Fitting an antibody to a DUF4287 protein

The surface this antibody covers is mostly helical, with nonpolar side chains lying among many acidic ones. It belongs to a DUF4287 domain-containing protein from Chloroflexota.

The target sequence is: MSEHNALIESNTGKSIQEWYHILDTCNVRLRNPDAIVDYLLDEYQLDMNCAILIATGYNVVRRHDFTDDD

The starting antibody Fv is: VH: EVQLQQSGPELVKPGASVKMSCKASGYTFTDYVMHWNKQSHGKSLEWIGYIVPFDDFTGYNHKFKGKATLTVDKSSSTAYMDVRTLTSEDSAVYYCGRQETGGMEYWGQGTTLTVSS VL: DVLMTQTPLSLPVSLGDQASISCRSSQTLLTGSGTNRLEWYLQKPGQSPKLLIYKGSNRASGVPDRFSGSGSGTDFTLKISRVEAEDLGVYYCFQVRNFPKTFGGGTKLEIK

Folding the sequences together gives this model.
């Protein structure tokens, strides 16, 4: 947990919790982890490893938010 | 110093299952995504999927969903792939690859699976 | 699934020649932010693949500058300015824009 946050903060300049807040409040409906990865790569220019780590962690924490209701 | 050491070759009969391993060393195992790829003899590579060791999240190529199962053991820094209901179509070399900033920069040496009756 | 088509299938060269390998995708690999989600790999005989190029044109660590990637959208090219013996093997393009991720069929670089 703490090591995971340290890598993400070191490589991206934001903590994992800051990334989750960004995803919680973004204007785009993010239906699955792949859509989140695309969003992070496109909007924030993250490296692929960090984008995947953020997206999958967010999916685990907020799983019910990814229903197919879109 | 990053190394991915895969388990040895497997010769198995159709209908069986096999579990192969990819032991990581030289880095913090839970910090990096692990991919798996298949290369049938004389053919191109196919991407099977990935696993995130930190949270066990998996993403599968639909062609391999139900065929391959990806797991990790954090305590031994080892990724596993279980391939079930084997047929001759599953005969291939299987590679693990670690995600980096740009792509899969580190690969295991490959595990050869031969399915023969 | 995104189809990745490589040409030529086999590329015979003499050492010191320039080589050019094409990769075309059935869908654009260019994102809205202007990056191309395409990678190039080299698999030398008897070895695992090795990353050469990511994002269409960025060289991976330790890759000599005689390798260059170019192109955008659906058409990509890998060039080797002076082929050396260590460059022989099979080159694969790999798209990471769309799920599932898919490889091209490969281009074998071999001695005439």

Antibody residues carry HC for the heavy chain or LC for the light chain, numbered sequentially along each; all other residues are the target's. Every structure and binding outcome here comes from computation, not experiment. Each mutant is built on, and compared with, the current lead, the best design so far.

What does HC V33→L + HC F57→T do? HC V33, in CDR-H1, rests against I52 and makes a backbone hydrogen bond with N49, while HC F57, in CDR-H2, lies on P33 and T56. The pair is predicted to diminish binding greatly, leaving no reliable pose. Leucine may crowd its site, or threonine may cover too little surface; this mutant cannot separate the two.

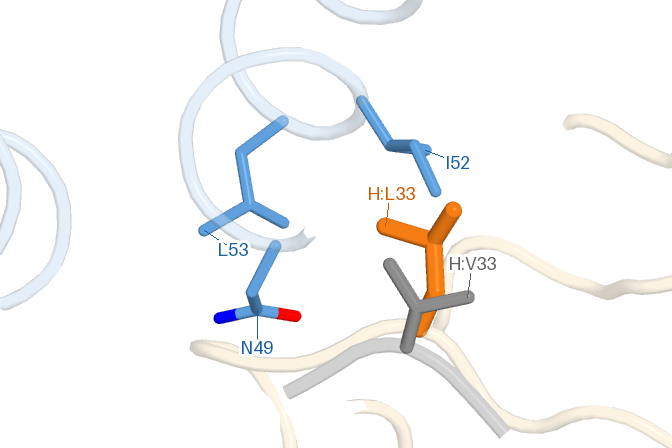
HC V33→L, overlaid on the earlier pose by N49, I52 and L53, with the old side chain gray, the new orange and target residues blue. Throughout, dashed lines are the polar contacts of just the one model drawn; the text counts only contacts that most of the models share.

How about HC Y50→F, in CDR-H2, where tyrosine sits against I52? This mutation is predicted to diminish binding sharply, and the model cannot place the antibody with confidence. Only a hydroxyl is removed, so that group may matter, though the tyrosine's contacts do not show why.

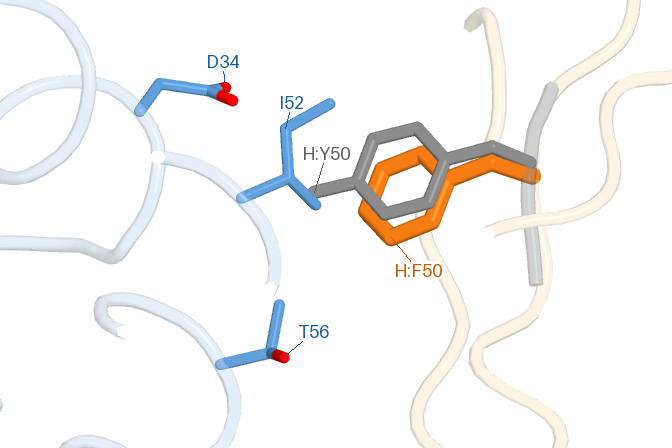
HC Y50→F, overlaid on the earlier pose near D34, I52 and T56.

What follows from HC Y32→S? This CDR-H1 tyrosine only grazes L7 and N49. Serine is predicted to diminish binding severely, with no dependable pose. Such faint contacts do not explain so large an effect.

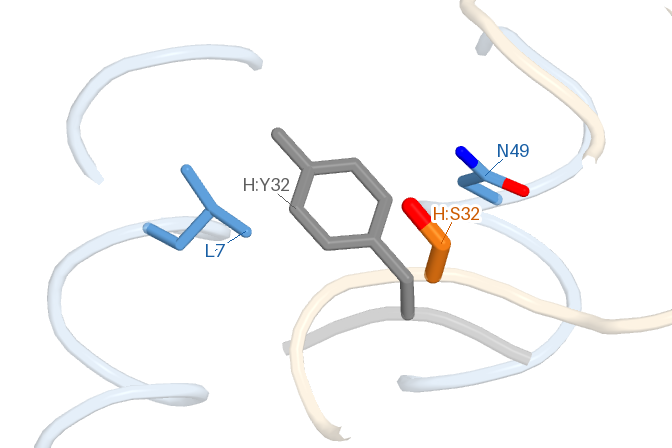
HC Y32→S, with L7 and N49.

How does HC T30→S + HC D31→E fare in the same loop? HC T30 brushes H4, while HC D31 leans on L7 and has a backbone hydrogen bond with N49. Together the mutations are predicted to diminish binding greatly, and the pose becomes uncertain. Both are chemically conservative, and neither can be blamed individually.

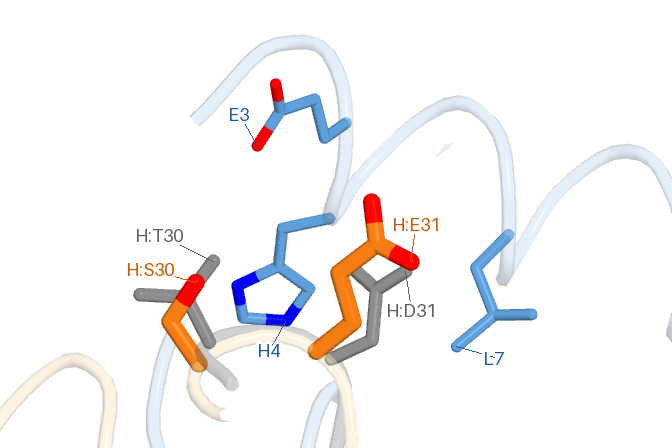
HC T30→S + HC D31→E, with E3, H4 and L7.

What happens with HC D55→L? This CDR-H2 aspartate hydrogen-bonds to T56 and the backbone of G57, and touches V60. Leucine is predicted to boost binding, and this mutant becomes the current lead. The new side chain packs against T56. Elsewhere HC Y50 reaches T56, HC V33 reaches L53, and HC T30 gains a backbone hydrogen bond with H4. Trading a negative charge for nonpolar bulk probably suits this uncharged patch on an acidic protein.

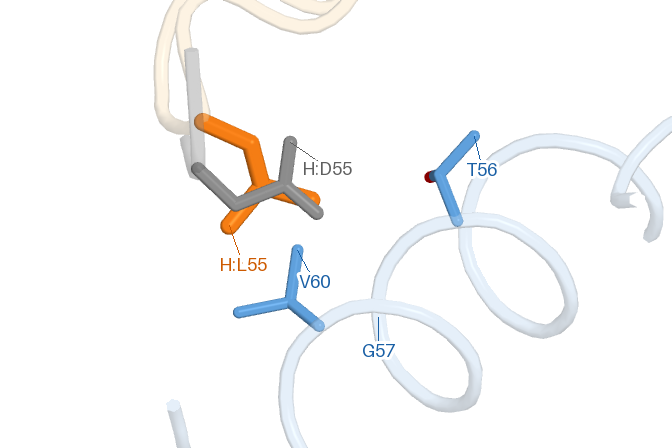
HC D55→L, with T56, G57 and V60.

What of LC N98→Y, in CDR-L3, where asparagine skims D38? Predicted binding is essentially unchanged, so the current lead stays. Tyrosine also just skims D38, suggesting that this position contributes little.

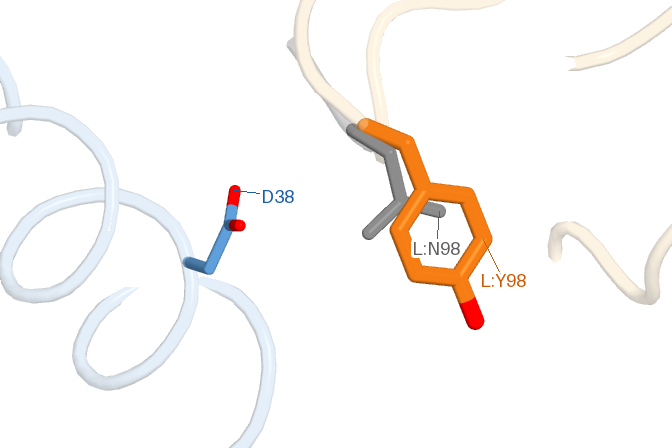
LC N98→Y, with D38.

Next door, what does LC R97→Y do? The arginine forms a salt bridge with D42. This mutant is predicted to diminish binding and is set aside. Tyrosine makes only a glancing contact with D38, and the lost charge pair is the likely cost.

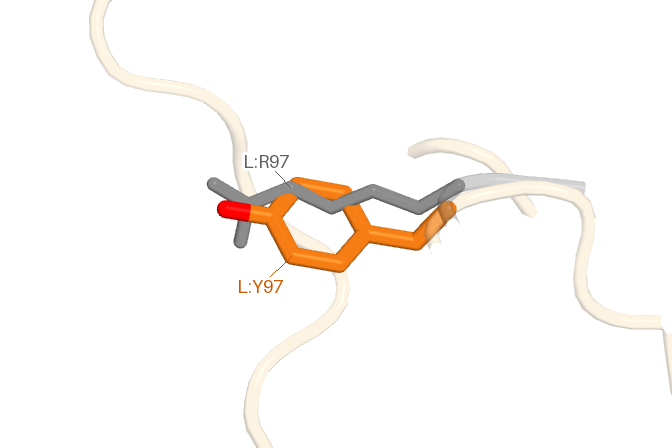
LC R97→Y, with the old binder overlaid on the new pose and no target residue near enough to draw.

Where does HC Y32→N + LC G32→E lead? HC Y32 grazes L7 and N49, and LC G32, in CDR-L1, makes a backbone hydrogen bond with D42. The pair is predicted to leave binding about level and is not kept. The asparagine barely meets N49, the glutamate barely meets D42, and a few other contacts lapse. The ring at HC 32 thus seems dispensable in this setting, leaving the earlier serine result unexplained.

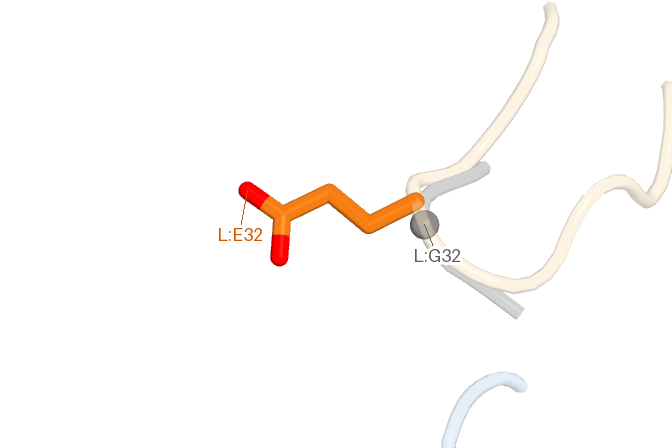
LC G32→E, with the old binder overlaid on the new pose and no target residue near enough to draw.

What comes of HC V33→I alone? In the current lead, valine contacts I52 and L53 and keeps its backbone hydrogen bond with N49. One extra carbon is predicted to diminish binding steeply. Isoleucine retains those contacts and also presses on N49, but HC Y50 loses T56, and HC F57 loses N59 and V60. A larger side chain probably props the surfaces apart, which would also fit the mutant carrying leucine here.

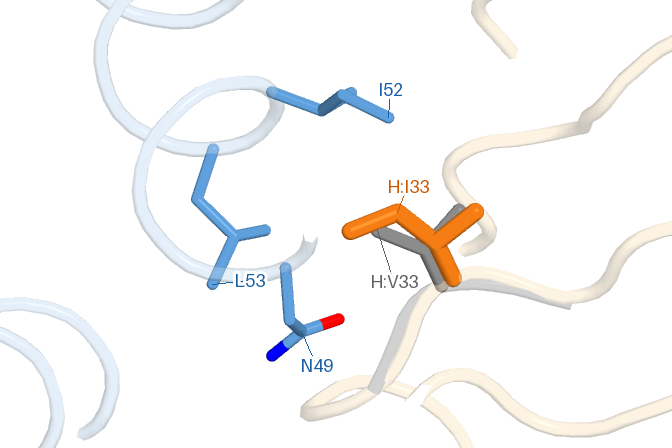
HC V33→I, with N49, I52 and L53.

What about LC G32→R, where glycine offers D42 just a backbone hydrogen bond? Arginine is predicted to boost binding and joins the current lead. It keeps that bond, adds another between the backbones, lies along D42 and E43, and forms a salt bridge with E43, although two packing contacts elsewhere disappear. Opposite charge is the likely benefit, consistent with the lack of gain in the mutant carrying glutamate here.

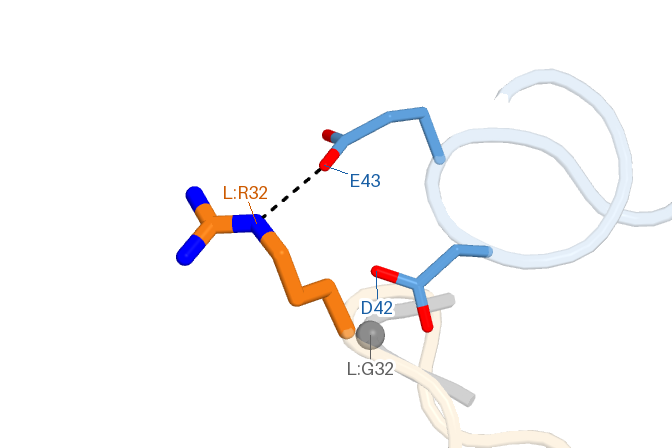
LC G32→R, with D42 and E43.

How does HC D31→S turn out? In the current lead, this aspartate sits close to the like charge of E3. The model predicts little change in binding, and aspartate stays. Serine nestles against H4, but HC T30 loses its bond to that residue, and other contacts shift both ways. Any relief from repulsion may be small or offset.

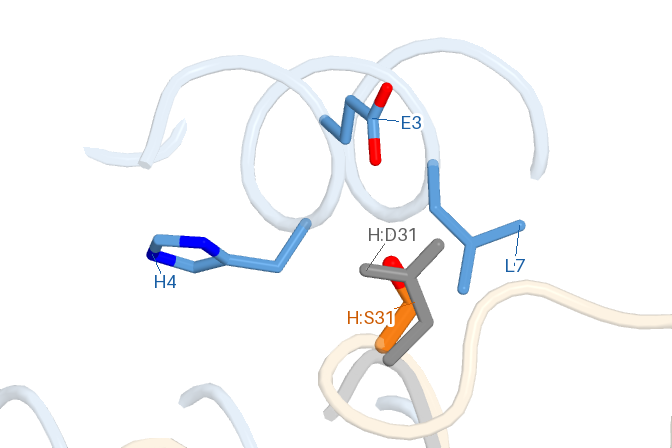
HC D31→S, with E3, H4 and L7.

What is the effect of HC L55→V, given that leucine rests on T56? Valine is predicted to diminish binding, so leucine remains. The shorter side chain hardly reaches T56, while HC Y50 loses T56 and HC F57 loses V60. Being nonpolar is apparently not enough here; length seems to matter too.

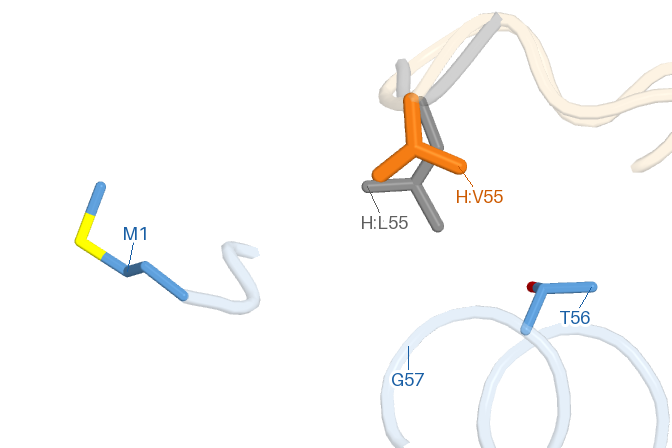
HC L55→V, with M1, T56 and G57.

And HC F54→N, where the ring covers M1, E3 and H4? Predicted binding holds roughly steady, and the mutation is not adopted. Asparagine still touches E3 and H4 and adds a hydrogen bond to H4, which may make up for the lost nonpolar surface.

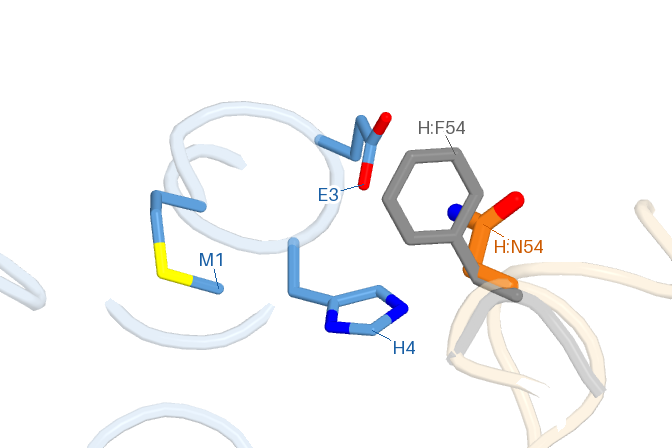
HC F54→N, with M1, E3 and H4.

What happens with LC F99→S? This CDR-L3 phenylalanine lies against D34 and V37 and has a backbone hydrogen bond with D38. The mutant makes no clear difference to predicted binding, so the current lead stands. Serine only brushes D34 and D38, suggesting that the ring adds little on this acidic stretch.

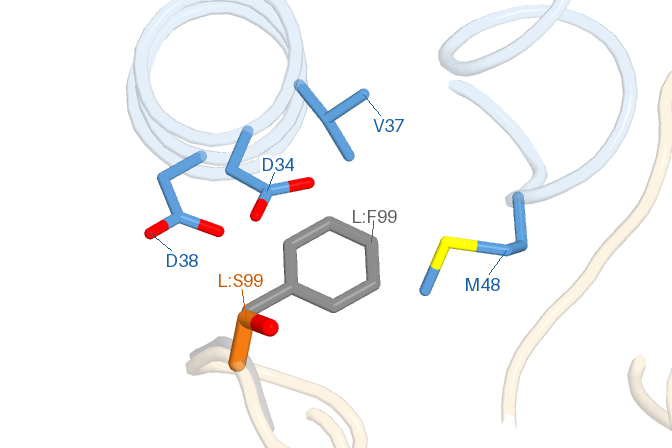
LC F99→S, with D34, V37, D38 and M48.

What does LC R37→E + LC F99→S give? LC R37, in CDR-L1, touches L41 and hydrogen-bonds to the backbones of L41, Y44 and L46, while LC F99 contacts D34, V37 and D38. The pair is predicted to boost binding and is carried forward. Glutamate keeps only the L41 contact, and serine now hydrogen-bonds to D34. HC D31 picks up L7, HC Q99 picks up N49 and LC T31 picks up L41, while two other contacts go. Since serine alone was neutral, the gain probably depends on the glutamate, by itself or in combination. The interface may settle differently without arginine, but the contacts do not explain why an acid helps on so acidic a target.

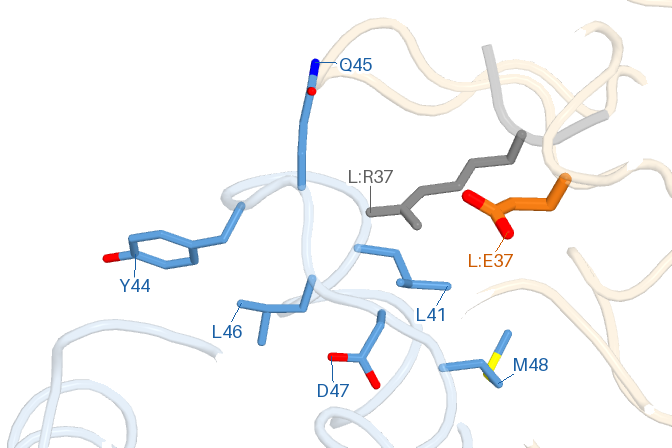
LC R37→E, with L41, Y44, Q45, L46, D47 and M48.

This is the best design overall. It carries HC D55→L + LC G32→R + LC R37→E + LC F99→S, which together are predicted to boost binding greatly over the start, with a confidently modelled interface.

Its sequence is: VH: EVQLQQSGPELVKPGASVKMSCKASGYTFTDYVMHWNKQSHGKSLEWIGYIVPFLDFTGYNHKFKGKATLTVDKSSSTAYMDVRTLTSEDSAVYYCGRQETGGMEYWGQGTTLTVSS VL: DVLMTQTPLSLPVSLGDQASISCRSSQTLLTRSGTNELEWYLQKPGQSPKLLIYKGSNRASGVPDRFSGSGSGTDFTLKISRVEAEDLGVYYCFQVRNSPKTFGGGTKLEIK

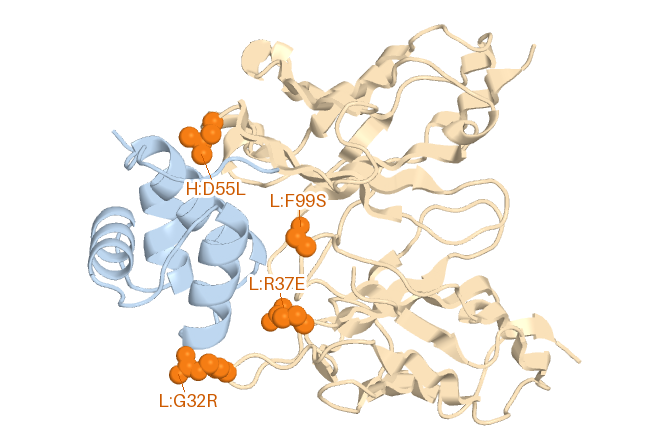
The final complex, with the target pale blue, the binder pale orange and the side chains that differ from the start as orange spheres.

What, then, does this target want? Over I52 and T56, the predictions favor closely fitted, uncharged side chains: valine at HC 33, tyrosine at HC 50 and leucine at HC 55. HC V52 and HC F57 complete that patch, and HC Q99 and LC V96 cover M48, though none of these three was changed alone.

Along D38, D42 and E43, the predictions favor arginines that can form salt bridges, at LC 32 and LC 97. Positive charge is not preferred everywhere, since glutamate at LC 37, beside L41, does better when paired with serine at LC 99. HC 54, LC 98 and LC 99 each tolerate a very different side chain, and HC 31 accepts serine.

The modelled results argue against enlarging HC V33, removing the hydroxyl of HC Y50, putting aspartate or the shorter valine at HC 55, and giving up the charge of LC R97. They also advise caution in CDR-H1, where serine at HC 32 and the paired conservative changes at HC 30 and HC 31 each cost the antibody its predicted pose.